Client: My target is an archaeal DUF86 domain-containing protein: MVRDRIVRTKLQEIKENLTIVKKNLPETYEKFSKMGLVKDGIYKKIEFCIQNVIDICSILNADLELGLPADETAIIENITRHGIIDQNLSEKLKLMKGFRNILVHRYGNIHDKQAFTVINDNLGDFNQFIKEITHFLNENTVV

My starting design is a 64-residue minibinder: MSRLSEEDAMREFVEEAKEMLRQMRKNGLSARNPSVLSWMQTLEAMIADVERLLERLERRRRRQ

This is the structural model for those sequences.
Amino acid sequence: MVRDRIVRTKLQEIKENLTIVKKNLPETYEKFSKMGLVKDGIYKKIEFCIQNVIDICSILNADLELGLPADETAIIENITRHGIIDQNLSEKLKLMKGFRNILVHRYGNIHDKQAFTVINDNLGDFNQFIKEITHFLNENTVV
Amino acid sequence: MSRLSEEDAMREFVEEAKEMLRQMRKNGLSARNPSVLSWMQTLEAMIADVERLLERLERRRRRQ
Repeated sequence: MVRDRIVRTKLQEIKENLTIVKKNLPETYEKFSKMGLVKDGIYKKIEFCIQNVIDICSILNADLELGLPADETAIIENITRHGIIDQNLSEKLKLMKGFRNILVHRYGNIHDKQAFTVINDNLGDFNQFIKEITHFLNENTVV
Repeated sequence: MSRLSEEDAMREFVEEAKEMLRQMRKNGLSARNPSVLSWMQTLEAMIADVERLLERLERRRRRQ
């Protein structure tokens, strides 16, 4: 049995944080690089959205008994193998996980231009994830 | 977290990320989707930046 309420709550958190990111994300790297604390806030909100994506996948893997995964990449692969998300989104989630590790650790030397490019070009992946998980929940839970 | 322990975490991340990217290239899905390929190339560039940072930190340790 899937913990539907917890999953939907995490999806809503992604939606809310994504709305704030979209409202504040400027059109150019040059503007982004000068935003100070707002830039840090955007990074933190993106990190949080990615963590919620990973947490949702982990909850589904456990509740649907999809196997004991060795790591988070295996969690994503299990979700994909069972038809919950398509293969193309699966690849994007793995990349998203890699990007989150860069954001979390900061490494003192994060390349803001590359980070801006990733964020600016790929926000739509969160919407696709929300759509595919919501579709799965609607088909597999009593309303 | 100490400076050396942080460097070890950076090395582990680089190794794990490179392995993930290698597996994705073997699957061939990246060649069928330009946006996935572009994403992979950007992540590879960011990993290379982490590697260059690790090299600088190692050189500074040797001088101390």

How does it sit?

Consultant: Two binder helices lie against a mostly helical surface. In the middle, the binder's Trp39, Leu43 and Met46 cover a hydrophobic patch that includes target Leu95, Phe99 and Ile102. Binder Met24, Leu29 and Val36 gather around target Glu91 at one end, while binder Met10 and Leu53 meet target Tyr107 at the other. All structures and changes in binding here are predicted, not measured.

Client: Is the M24V mutant likely to gain or lose affinity?

Consultant: Likely to lose it. Met24, in the binder's first helix, reaches target Glu91 and Leu95, but the shorter valine reaches only Glu91. Hydrogen bonds shift elsewhere too, though the lost hydrophobic contact is a plausible cause.

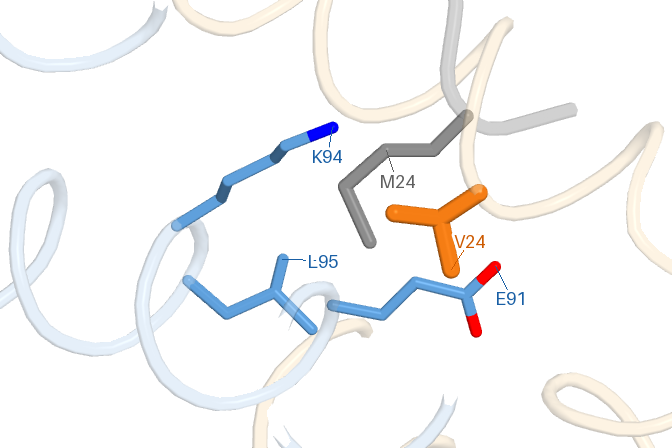
M24V, with the old side chain gray, the new one orange, and target Glu91, Lys94 and Leu95 blue. Only one of the repeated predictions is pictured each time, with dashes for its possible hydrogen bonds; the description keeps to bonds found in a majority of the models.

Client: Would I regret ordering E12R?

Consultant: Not really; predicted binding is about unchanged. Neither side chain at this first-helix position makes lasting contact with the target, which probably explains why reversing the charge matters little. Glu12 stays.

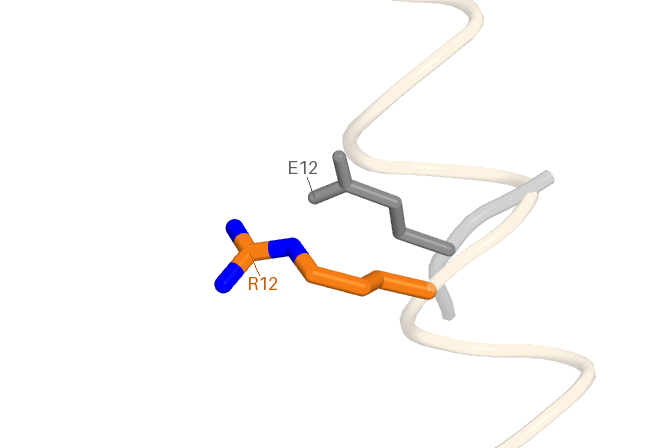
E12R, with no target residue close enough to draw.

Client: Does V36I bind better or worse than the starting design?

Consultant: Better, by prediction. Val36, in the second helix, rests against target Glu91 and Lys92. Isoleucine keeps both and extends to target Asn88, so its extra carbon may fill spare room. Binder Asn27 also gains a hydrogen bond to Glu91. V36I is carried forward.

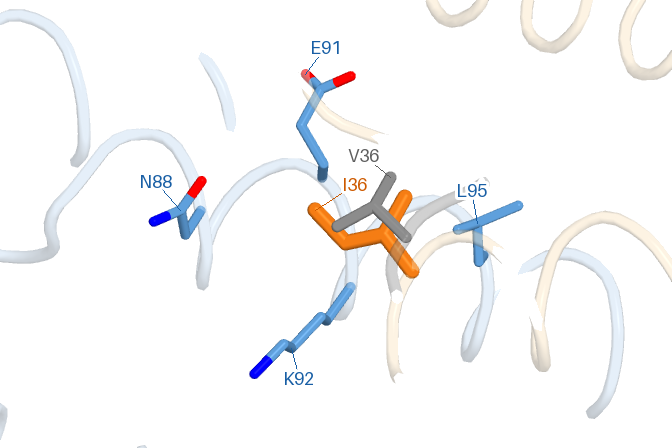
V36I beside target Asn88, Glu91, Lys92 and Leu95.

Client: Does binding rise after N33Q?

Consultant: No, it is expected to stay flat. Asn33, in the binder's loop, now only grazes target Asn88, and the longer glutamine hydrogen-bonds to it. That bond may simply replace one with water. The edit is left out.

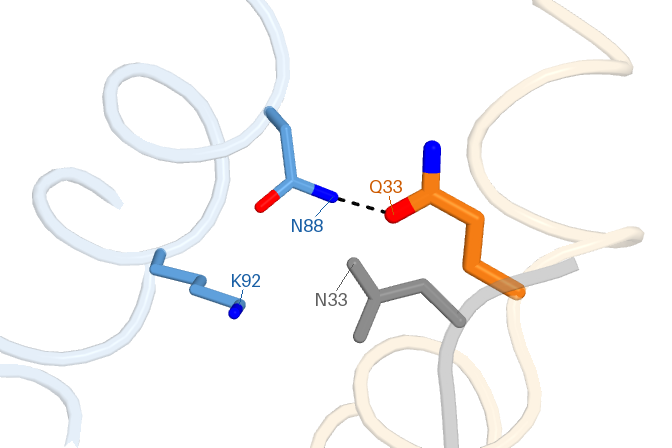
N33Q near target Asn88 and Lys92.

Client: Which way is affinity likely to go with M46T?

Consultant: Likely far down. Met46, in the second helix, lies against target Phe99, Ile102 and Ala115, whereas the mutant cannot be placed reliably on the target. Short, polar threonine presumably cannot replace a long, flexible chain in that hydrophobic patch.

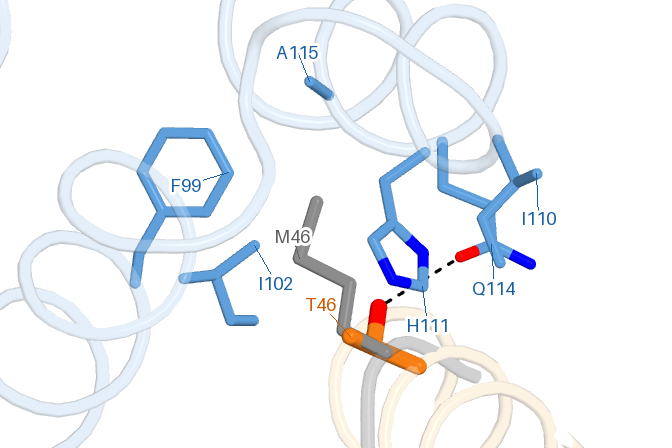
M46T among target Phe99, Ile102, Gln114 and Ala115.

Client: Is S35P an order I'd regret?

Consultant: Probably; predicted binding gets much worse. Binder Ser35 lightly touches target Lys92 and Asp125, and with proline no dependable binding arrangement emerges. Proline lacks both the hydroxyl and a backbone hydrogen-bond donor, and may distort the second helix.

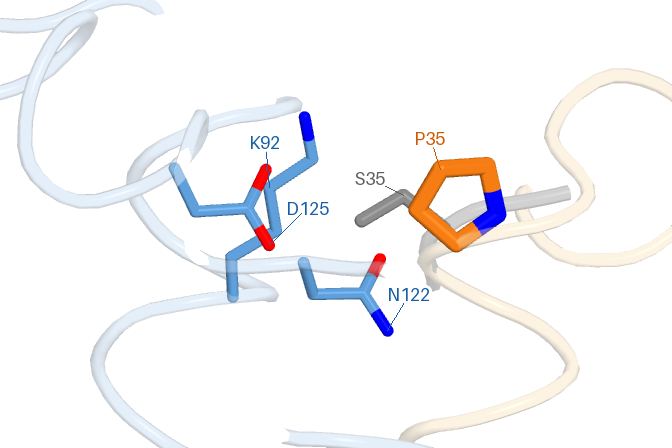
S35P, laid onto the earlier design's pose, near target Lys92, Asn122 and Asp125.

Client: I'm considering W39Y. Is it better or worse than the best design so far?

Consultant: Far worse in predicted binding. Trp39, in the second helix, spans target Leu95, Met96, Phe99, Val118 and Asn122 and hydrogen-bonds to Asp125. The mutant's placement is uncertain. Tyrosine is also aromatic and can donate a hydrogen bond, so tryptophan's size and shape appear to matter.

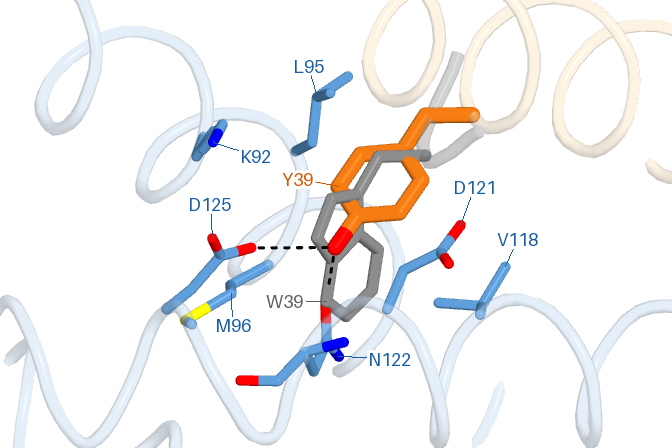
W39Y with target Leu95, Met96, Val118, Asn122 and Asp125.

Client: Does A45H raise binding?

Consultant: No, computed binding stays about level. Alanine and histidine both just brush target Gln114 from the second helix, so the ring seems to find nothing more to hold. Ala45 stays.

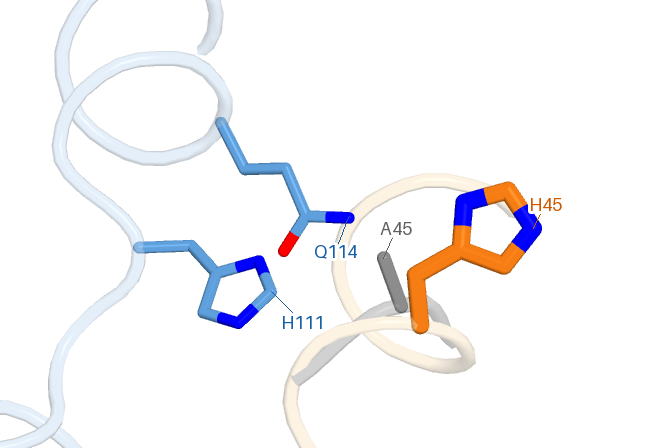
A45H near target His111 and Gln114.

Client: Should I expect L21Q to gain or lose affinity?

Consultant: Expect a large loss. Leu21, in the first helix, hardly reaches target Leu95, yet the mutant has no convincing position on the target. So faint a contact doesn't explain this; perhaps leucine supports the binder's own fold in a way polar glutamine cannot.

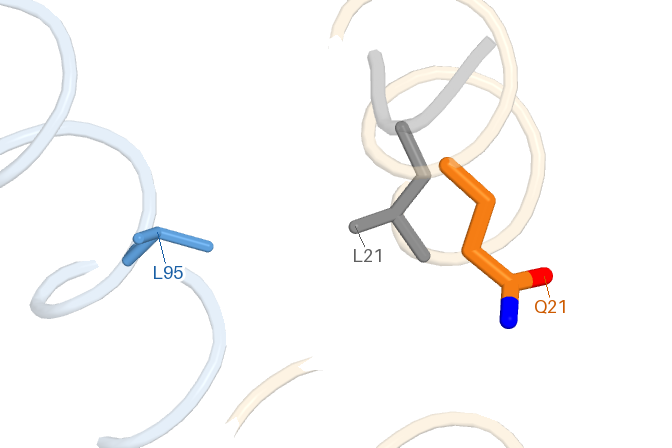
L21Q beside target Leu95.

Client: Would I be sorry to order F13L?

Consultant: No, it improves predicted binding. Phe13, in the first helix, lies on target Gly98, Asn101 and Ile102, while leucine meets Asn101 and His105. A smaller side chain may settle more easily against this partly polar surface. F13L joins V36I in the best design so far.

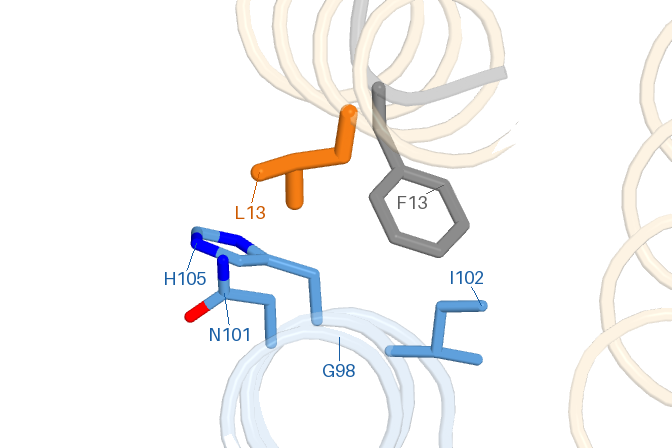
F13L with target Gly98, Asn101, Ile102 and His105.

Client: How does V50L compare with that design?

Consultant: It is predicted to bind better. Val50, in the second helix, skims target Ile102, and leucine also reaches target His105 and Ile110. These touches are all light, so better filling of the interface edge is only a tentative explanation. V50L is kept too.

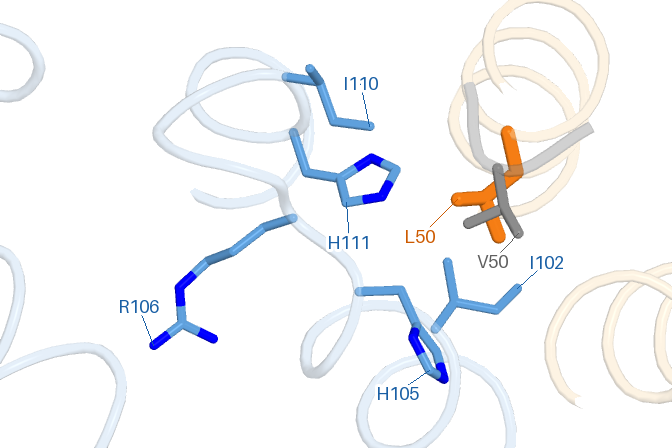
V50L near target Ile102, His105 and Ile110.

Client: Does binding go up with W39L?

Consultant: No, modelled binding falls steeply. Binder Trp39's broad contact around target Leu95, Phe99 and Val118 gives way to a complex too uncertain to interpret. Leucine is smaller and cannot hydrogen-bond to target Asp125, suggesting that hydrophobicity alone is not enough.

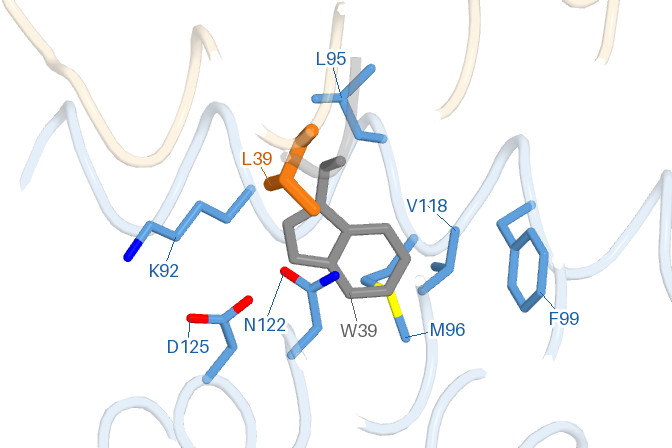
W39L among target Leu95, Phe99, Val118 and Asp125.

Client: Is M10F likely to add affinity or cost it?

Consultant: Likely to cost a great deal. Met10, in the first helix, contacts target His105 and Tyr107, but phenylalanine keeps only His105. Binder Met46 also loses target Leu103 and Gln114, so the rigid ring may push this end out of position.

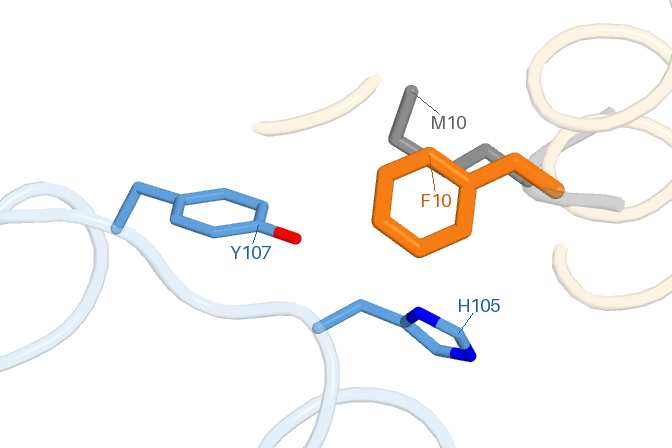
M10F beside target His105 and Tyr107.

Client: Would I regret choosing S35L?

Consultant: Probably; binding is predicted to drop sharply. In the best design so far, Ser35 hydrogen-bonds to target Asn122 and Asp125. Leucine's side chain cannot, and finds no stable contact. Among other shifts, binder Asn27 loses its bond to target Glu91. A new salt bridge from binder Glu16 to target Lys97 apparently fails to compensate.

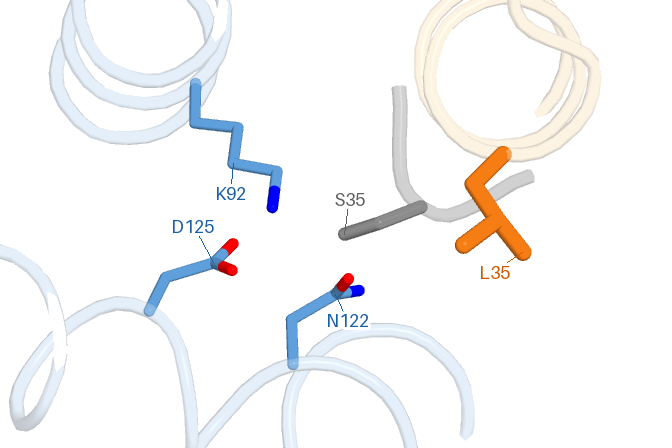
S35L near target Lys92, Asn122 and Asp125.

Client: I'm weighing L13D. Does it bind better or worse?

Consultant: Neither; the prediction is about the same. Aspartate trades leucine's contact with target Asn101 for packing and a hydrogen bond with target His105. Elsewhere, binder Glu16 pairs with target Lys97 while binder Ser35 loses its hydrogen bonds, so gains and losses may cancel. Leu13 stays, though this position doesn't seem to need a hydrophobic residue.

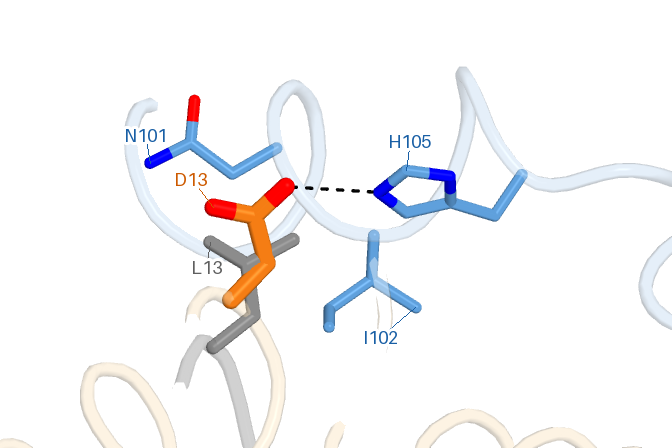
L13D with target Asn101, Ile102 and His105.

Client: Does L29V increase binding?

Consultant: No, predicted binding falls. Both side chains touch target Glu91 from the binder's loop, so the cause may be indirect. Binder Asn27 and Ser35 lose hydrogen bonds to target Glu91 and Asp125 respectively, and binder Ile36 leaves target Asn88. Valine, branched close to the backbone, may reshape the loop.

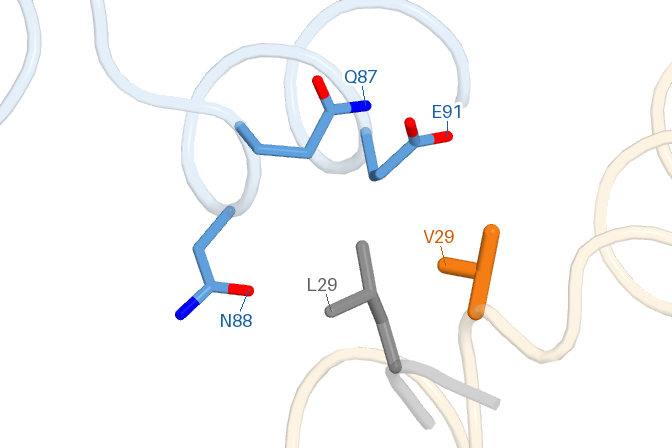
L29V near target Gln87, Asn88 and Glu91.

Client: Is a gain or a loss of affinity likelier for S35H?

Consultant: A loss is predicted. Histidine keeps serine's hydrogen bonds to target Asn122 and Asp125 and adds packing on Lys92 and Asn122. However, binder Ser38 loses its bond to Asn122, and binder Met24 and Met46 lose some packing. The polarity seems suitable, but the bulk may unsettle the fit.

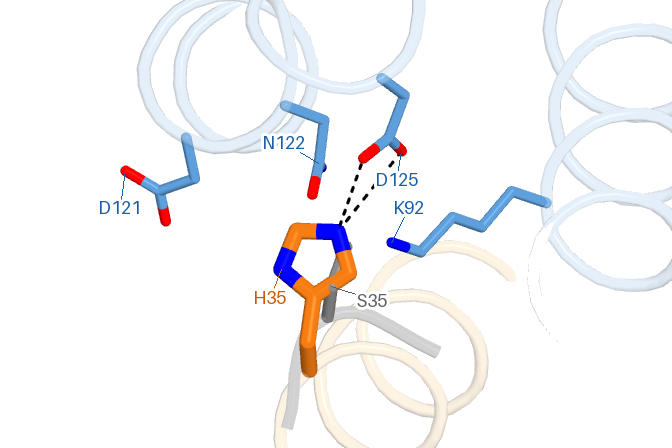
S35H beside target Lys92, Asn122 and Asp125.

Client: Which design is best overall?

Consultant: The one carrying F13L+V36I+V50L, which has a confidently modelled interface and is predicted to bind far better than the start: MSRLSEEDAMRELVEEAKEMLRQMRKNGLSARNPSILSWMQTLEAMIADLERLLERLERRRRRQ

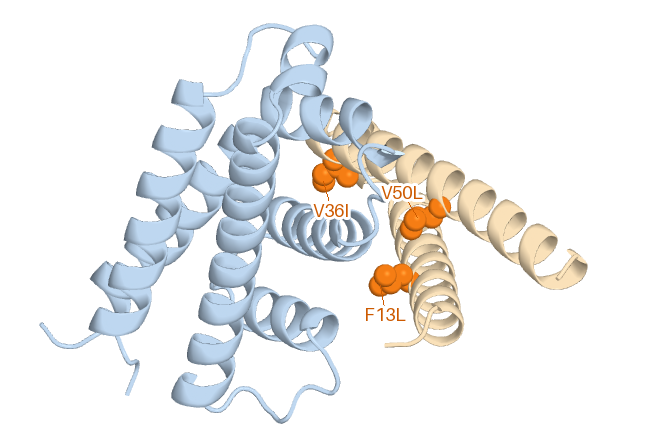
The final complex, with the target pale blue, the binder pale orange and the side chains changed by F13L+V36I+V50L as orange spheres.

Client: So what does this target want from a binder?

Consultant: The predictions favor tryptophan at binder position 39 and methionine at 46, covering the hydrophobic patch around target Leu95, Phe99 and Ile102. They also favor long, flexible methionines at 10 and 24, reaching target Tyr107 and Leu95, and a small hydrogen-bonding serine at 35, facing target Asn122 and Asp125. Slightly larger aliphatic side chains suit positions 36 and 50, and something smaller than phenylalanine suits 13.

They argue against shrinking binder residues 24, 39 or 46, putting phenylalanine at 10, or placing proline or bulk at 35. Binder Leu21 and Leu29 look worth keeping despite their modest contact, and an added hydrogen bond or salt bridge does not by itself ensure better predicted binding.